Interviewer: The target is a response regulator receiver protein, with this sequence: MITVLVADDHAFVRDSLVELFTASGDLTVVAECEDGGQVLDAARRTRPDVVLLDLAMPRVTGLQAARELLADRPESRVVVLTGSLTPALVREAREIGVVGYLLKGEDPGALPGHVRTVAAGGTAWSDAAASATAGDGRRGS

The starting binder is a nanobody, numbered sequentially along its chain: QLQLVESGGGLVQAGGSMRLSCAASRNISWFVVGWHRQAPGKQRELVAKILLVATDYADSVKGRFTISRDNTKNTVYLQMNSLKVEDTAVYYCAAEDFEEGREYWGQGTQVTVSS

Here is the predicted structure of the unmutated complex.
């Protein structure tokens, strides 16, 4: 069983993702967070294989939660699932060490496969996110 | 911009069945789509909602109504069985983009259940 932490401030989205992953048969959601501020403690407690974060959460954003989590537990496999796409957001996610950036607006049926890939050590970047930084030569930090 | 068009309403006898359709002008896979109804003199109430594979229903319709979707047609359905006179209302399709917080509403379709 691949274990997943899901953070999203919308309860019905969390319920929907739990049902989607449960239906796959090899994925189980071991923690649900409604704000980024809950993510570190939940990840420490449950040690999920994959951490799936929405960006737009009310108190602590997904990127801030990712930064805090990866500072504490650098081995964490963090994937963003968001409706927001800008080169700046994708660049920040990469700098933090996020290993995937997926869009709410693309086929939700592909999400279990992306989670499996990340749990196996791979990455999951939507084509749009990969393209958003392709022509941007990064210098320094 | 999202346009929603309801169809399928009309007159039906109590105990009968009816299916409402809500056709969207573009992909709604990541929208929370719901059916709401407003009976004369009552407040509008949520009847059913769907996101991805998850559904939720008002207690008054559980076991009788089923919400479903066909993403290839950008359409959400409400199958209404075992209809009662108290189900008489104007039924509205609504879609919410929870990332931007925008709500989109159809014009409504009348459902009348006669005894």
């Amino acid at each position: 069983m691949i274990t997943v932490l899901v953070a999203d401030d919308h309860a019905f989205v969390r319920d929907s993702l739990v049902e989607l992953f449960t239906a796959s048969g090899d994925l189980t959601v071991v923690a649900e967070c409604e704000d980024g501020g809950q993510v570190l403690d939940a990840a420490r407690r449950t040690r999920p294989d994959v951490v799936l974060l929405d960006l737009a959460m009310p108190r602590v954003t997904g990127l801030q939660a990712a930064r805090e989590l990866l500072a504490d537990r650098p081995e964490s496999r963090v994937v963003v699932l968001t409706g927001s796409l800008t080169p700046a957001l994708v660049r920040e996610a990469r700098e933090i060490g996020v290993v995937g950036y997926l869009l709410k607006g693309e086929d939700p049926g592909a999400l279990p496969g992306h989670v499996r890939t990340v749990a196996a050590g791979g990455t999951a970047w939507s084509d749009a996110a990969a393209s958003a930084t392709a022509g941007d030569g990064r210098r320094g930090s | 911009q999202l346009q929603l068009v309801e169809s399928g309403g009309g007159l039906v006898q109590a105990g009968g069945s009816m299916r409402l359709s809500c056709a969207a002008s573009r992909n709604i896979s990541w929208f929370v789509v719901g059916w709401h109804r407003q009976a004369p003199g009552k407040q509008r109430e949520l009847v059913a909602k769907i996101l991805l594979v998850a559904t939720d229903y008002a207690d008054s319709v559980k076991g009788r109504f089923t919400i479903s979707r066909d993403n290839t047609k950008n359409t959400v359905y409400l199958q209404m069985n075992s209809l009662k006179v108290e189900d008489t209302a104007v039924y509205y399709c609504a879609a919410e983009d929870f990332e931007e917080g925008r709500e989109y509403w159809g014009q409504g379709t009348q459902v009348t259940v006669s005894s």

How does it sit on the target?

Designer: Every structure and outcome here is computed, with nothing measured at the bench. In the binder's CDR1, W30 nestles among target L81, K104, G105, P108 and L111 and hydrogen-bonds to the E106 backbone. CDR2 lies along the target helix bearing F12, S16, E19 and L20. In CDR3, F98 meets target H10, V13 and K104, while E99 forms a salt bridge with that lysine. This design is our first reference, the one to beat.

Interviewer: The first trial makes W30->Y and V32->I. What happens?

Designer: A large predicted loss. In the reference, W30 has its broad patch around target K104 and P108, and V32 touches target F12. The variant cannot be placed reliably, so its contacts are unknown and neither mutation can be singled out.

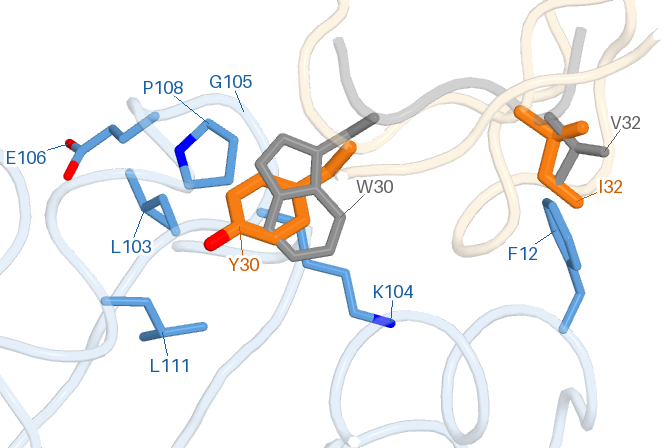
W30->Y and V32->I near target F12, K104 and P108, with old side chains gray, new ones orange and target residues blue. In every panel, a dashed line is a polar contact in that particular model; the text goes by what most predictions agree on, which may be fewer bonds.

Interviewer: What about L51->H with L52->F?

Designer: That underperforms in silico. L51 rests on target F12, V13 and S16, and L52 spans target S16 and P108. No dependable arrangement emerges for the variant. A polar histidine may suit the greasy F12 and V13 surface poorly, but that is an inference.

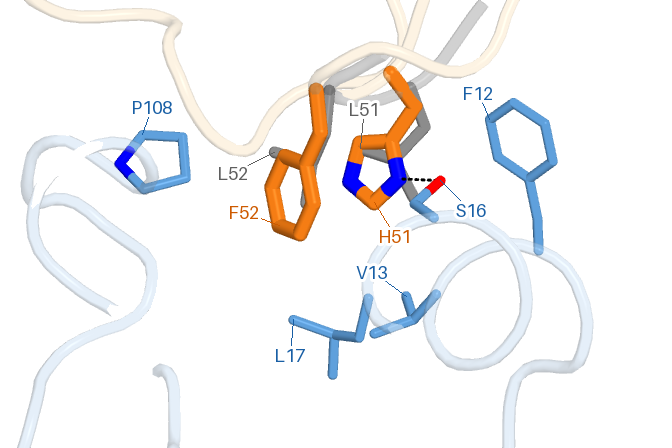
L51->H and L52->F beside target F12, V13, S16 and P108.

Interviewer: And I50->A with E99->D?

Designer: Predicted affinity decreases. Binder position 50 only grazes target F12 either way. D99 hydrogen-bonds to the target's G83 backbone, but gives up the K104 salt bridge while staying near the target's negatively charged D54. Aspartate, one carbon shorter than glutamate, plausibly keeps the repulsion without reaching the lysine.

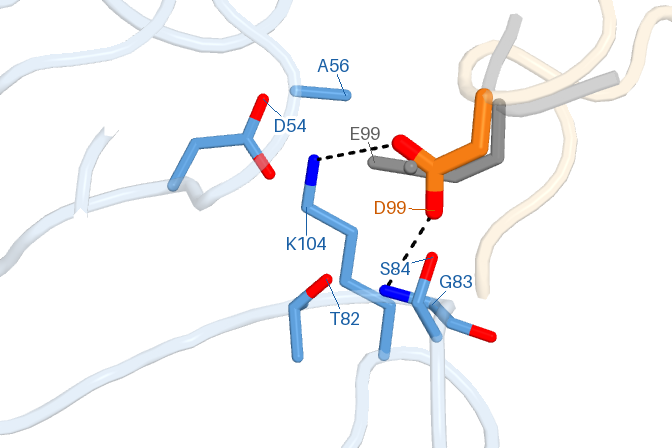
E99->D among target D54, G83 and K104.

Interviewer: How does L52->F fare alongside V53->I?

Designer: The modelled interaction gets stronger, and this becomes the reference. F52 keeps target S16 and P108 and also reaches L17, while I53 stays on target E19 and L20. Binder A54 picks up target E19, although L51 loses its backbone hydrogen bond to target S16 and E99 comes off target G83. Extra hydrophobic coverage may outweigh those losses. In hindsight, histidine looks the likelier problem in the second trial.

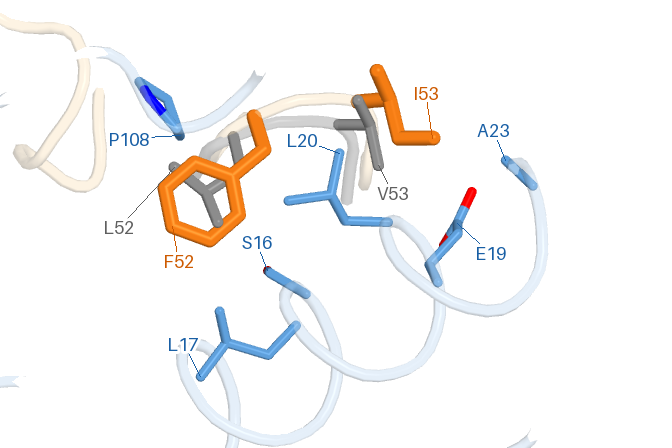
L52->F and V53->I with target S16, L17, E19, L20 and P108.

Interviewer: From there, what do A54->L and F98->Y do?

Designer: They give a predicted gain, and both carry forward. L54 retains alanine's contacts with target F12, S16 and E19 and adds D15. Y98 touches the same target residues as F98. Fuller coverage of the helix is the visible change, though the two mutations are not separated.

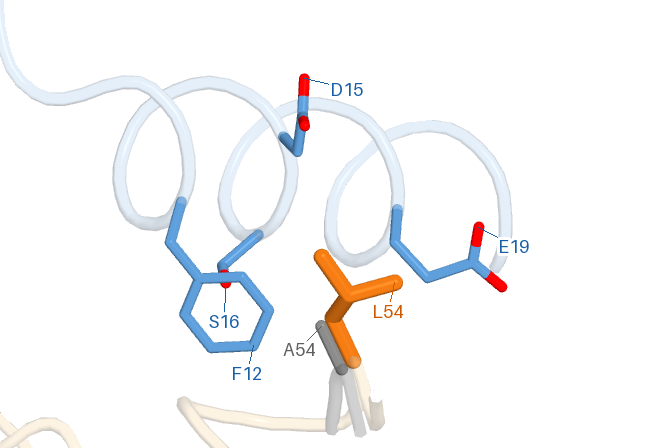
A54->L against target F12, D15, S16 and E19.

Interviewer: Next, L51->F with I53->V?

Designer: Predicted affinity decreases sharply. F51 still meets target F12, V13 and S16, but lacks the backbone hydrogen bond to S16, which the current reference has regained. V53 loses target L20. Binder K49 and L54 also come off target F12, and E99 no longer lies against target K104, suggesting that the bulkier ring may unsettle the wider fit.

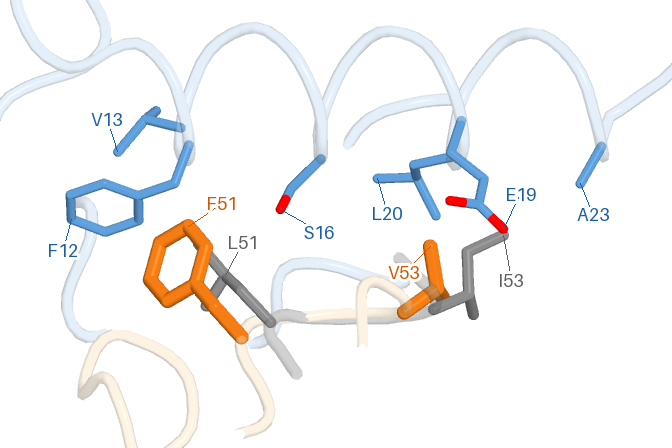
L51->F and I53->V along target F12, V13, S16, E19 and L20.

Interviewer: What does I50->M do alone?

Designer: Predicted affinity is essentially unchanged, so the reference keeps I50. Both side chains merely brush target F12, which probably leaves little to alter at the interface.

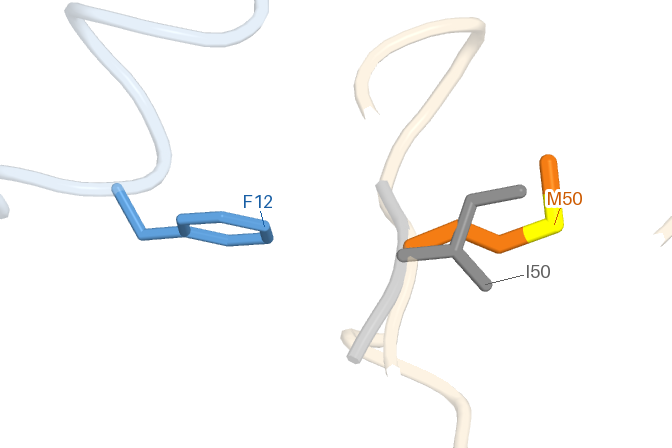
I50->M near target F12.

Interviewer: And I53->V paired with Y98->L?

Designer: The modelled interaction gets weaker. This time V53 keeps both target E19 and L20. Where Y98 lies against target H10, V13 and K104, leucine rests only on V13, with a backbone hydrogen bond to H10. A flat aromatic ring may cover this patch better, though valine could contribute to the loss.

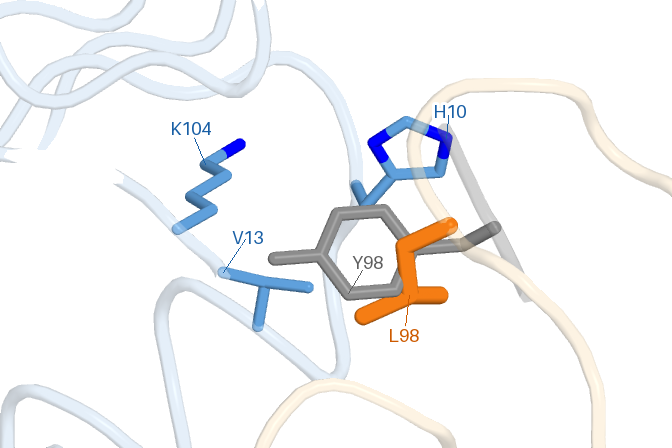
Y98->L with target H10, V13 and K104.

Interviewer: Back in CDR1, what comes of S29->M and W30->D?

Designer: The pair underperforms badly in silico. S29 on target P108 and W30 in its patch give way to a different binding arrangement, with both new residues against target F12. A small, charged aspartate is presumably a poor substitute for a large ring among leucines and proline.

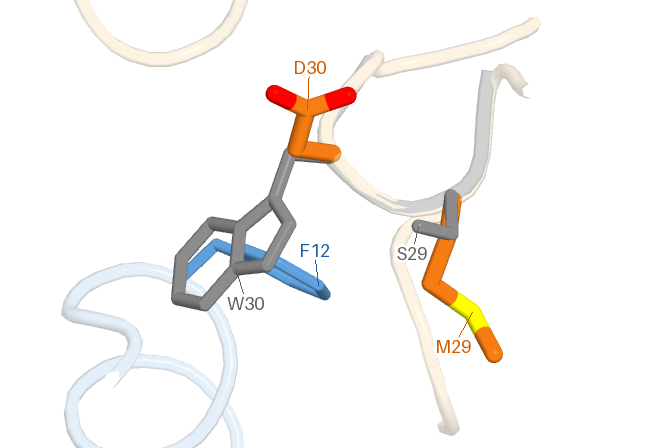
S29->M and W30->D near target F12, with the old binder laid onto the new pose.

Interviewer: How about W30->V with F52->H?

Designer: The predicted loss is large. W30 and F52 both lean on target P108 in the reference, and these mutations reduce the nonpolar surface available there. That could be the cause, but the variant has no trustworthy placement to check it against.

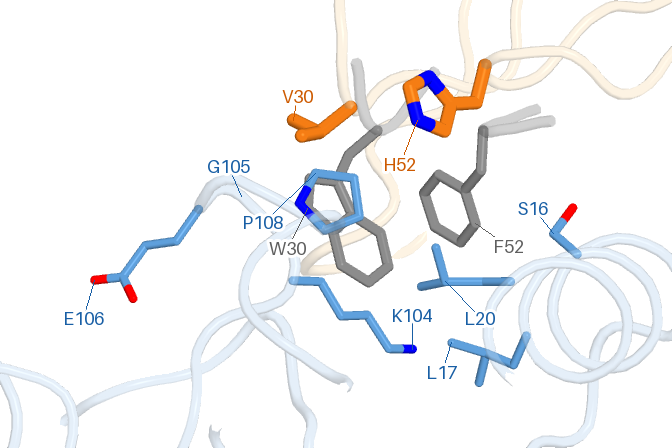
W30->V and F52->H near target S16, L17, K104 and P108.

Interviewer: And W30->T by itself?

Designer: Predicted affinity decreases steeply, again with no reliable placement. This trial isolates position 30: replacing the tryptophan is enough. Threonine is probably too small to span the target surface from L81 to L111 and reach the E106 backbone.

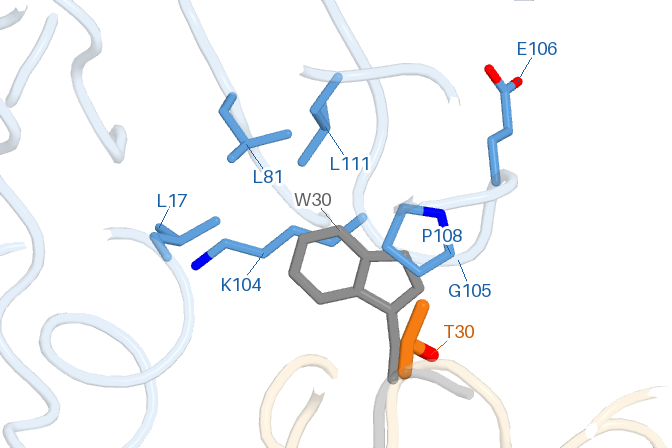
W30->T laid onto the earlier design's pose, among target L81, K104, E106, P108 and L111.

Interviewer: What about its neighbour, S29->E?

Designer: It outperforms the reference in silico and takes its place. E29 touches target P108, as serine does, and now sits near target D107. Like charges should repel, so the contacts do not explain this gain.

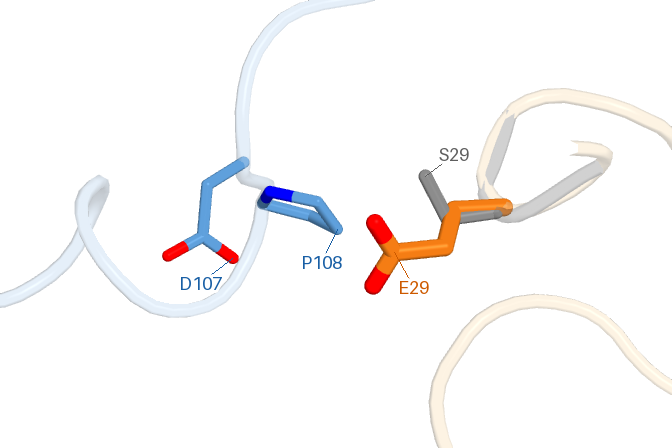
S29->E beside target D107 and P108.

Interviewer: Then F31->L with V32->A?

Designer: Predicted affinity increases, and both are kept. Binder position 31 has no persistent target contact before or after, and A32 still touches target F12. Farther away, E99 settles against target G83 while Y98 leaves target K104. Smaller side chains may let the loops reseat, but neither mutation can take sole credit.

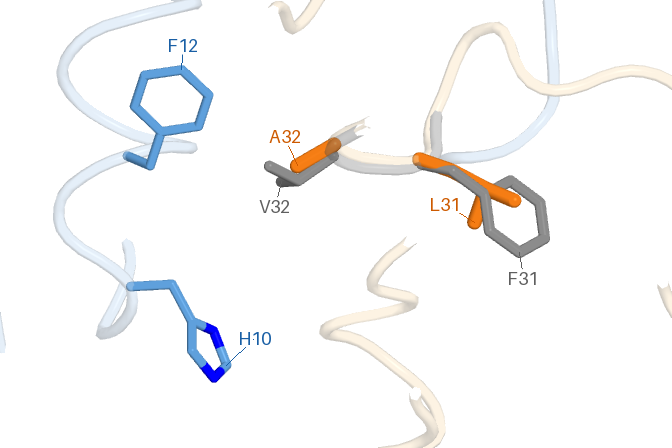
F31->L and V32->A with target H10 and F12.

Interviewer: What follows from A32->L and I53->L?

Designer: A predicted loss. L32 still meets target F12, while L53 keeps target L20 but loses E19. Binder E99 also loses a hydrogen bond to the target's G83 backbone. Added bulk at 32 or altered branching at 53 could be responsible.

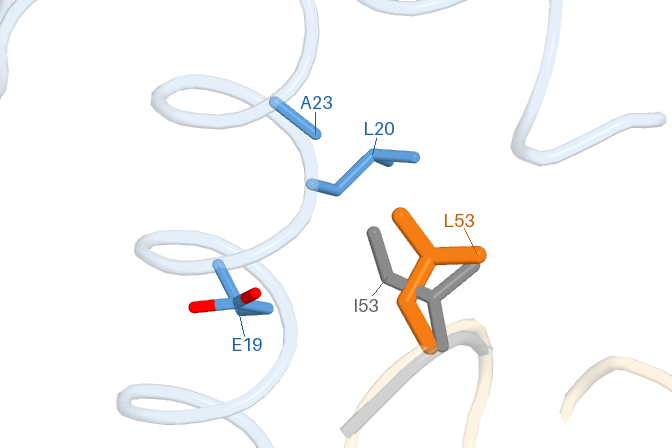
I53->L by target E19, L20 and A23.

Interviewer: How do E29->D and F52->Y compare?

Designer: The modelled interaction gets much weaker. D29 remains by target D107 and P108, and Y52 keeps target S16, L17 and P108, so the contacts offer no explanation. Placing a hydroxyl near nonpolar residues might be costly, but that is conjecture.

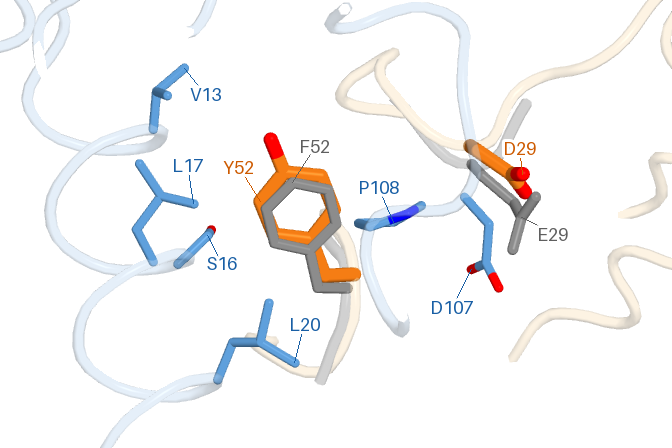
E29->D and F52->Y with target S16, L17, D107 and P108.

Interviewer: And W30->Y with Y98->F?

Designer: It underperforms in silico by a wide margin. F98 keeps target H10 and V13. Y30 retains much of tryptophan's patch but loses target L111 and the hydrogen bond to the E106 backbone. Given the threonine result, position 30 is the likelier cause, with even another aromatic ring apparently falling short.

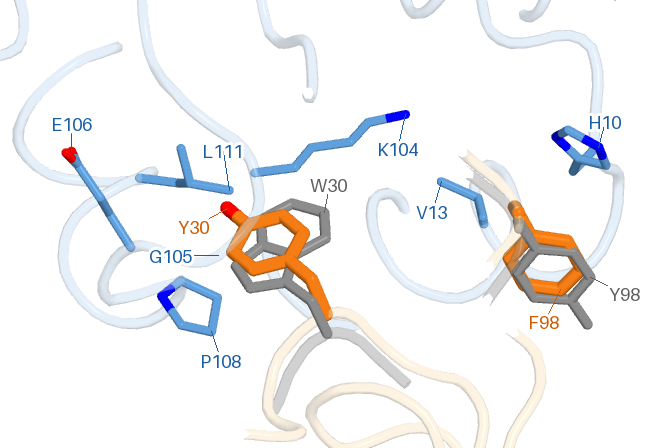
W30->Y and Y98->F among target H10, V13, E106, P108 and L111.

Interviewer: Which design comes out best overall?

Designer: The one carrying S29->E, F31->L, V32->A, L52->F, V53->I, A54->L and F98->Y. It far outperforms the start in silico, and its interface is predicted with confidence. Its sequence is: QLQLVESGGGLVQAGGSMRLSCAASRNIEWLAVGWHRQAPGKQRELVAKILFILTDYADSVKGRFTISRDNTKNTVYLQMNSLKVEDTAVYYCAAEDYEEGREYWGQGTQVTVSS

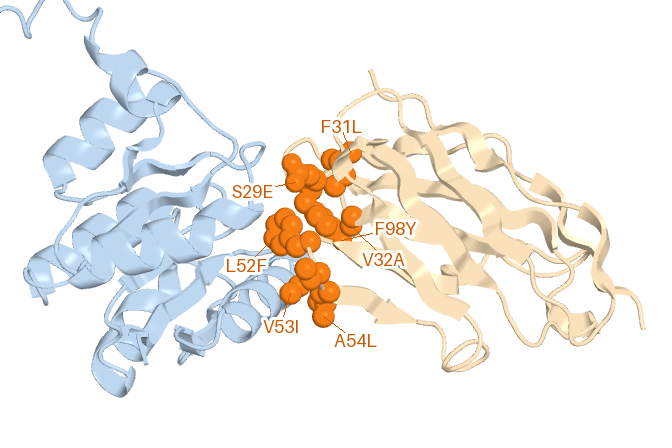
The whole final complex, with the target pale blue, the binder pale orange and side chains that differ from the start as orange spheres.

Interviewer: So what does this target want from a binder?

Designer: The predictions most clearly favor tryptophan at binder position 30, covering the target's L81, P108 and L111 and bonding to its E106 backbone. Along the target helix from F12 to L20, they favor a hydrophobic run of binder L51, F52, I53 and L54, with a small residue at 32. In CDR3, they favor an aromatic ring at 98 over target H10 and V13, and a glutamate at 99 long enough to reach target K104. Glutamate at 29 helps for unclear reasons.

Above all, they argue against replacing W30. More tentatively, since these mutations come in pairs, they disfavor rings at 51, polar rings at 52, leucine at 32, 53 or 98, and shortening either glutamate to aspartate.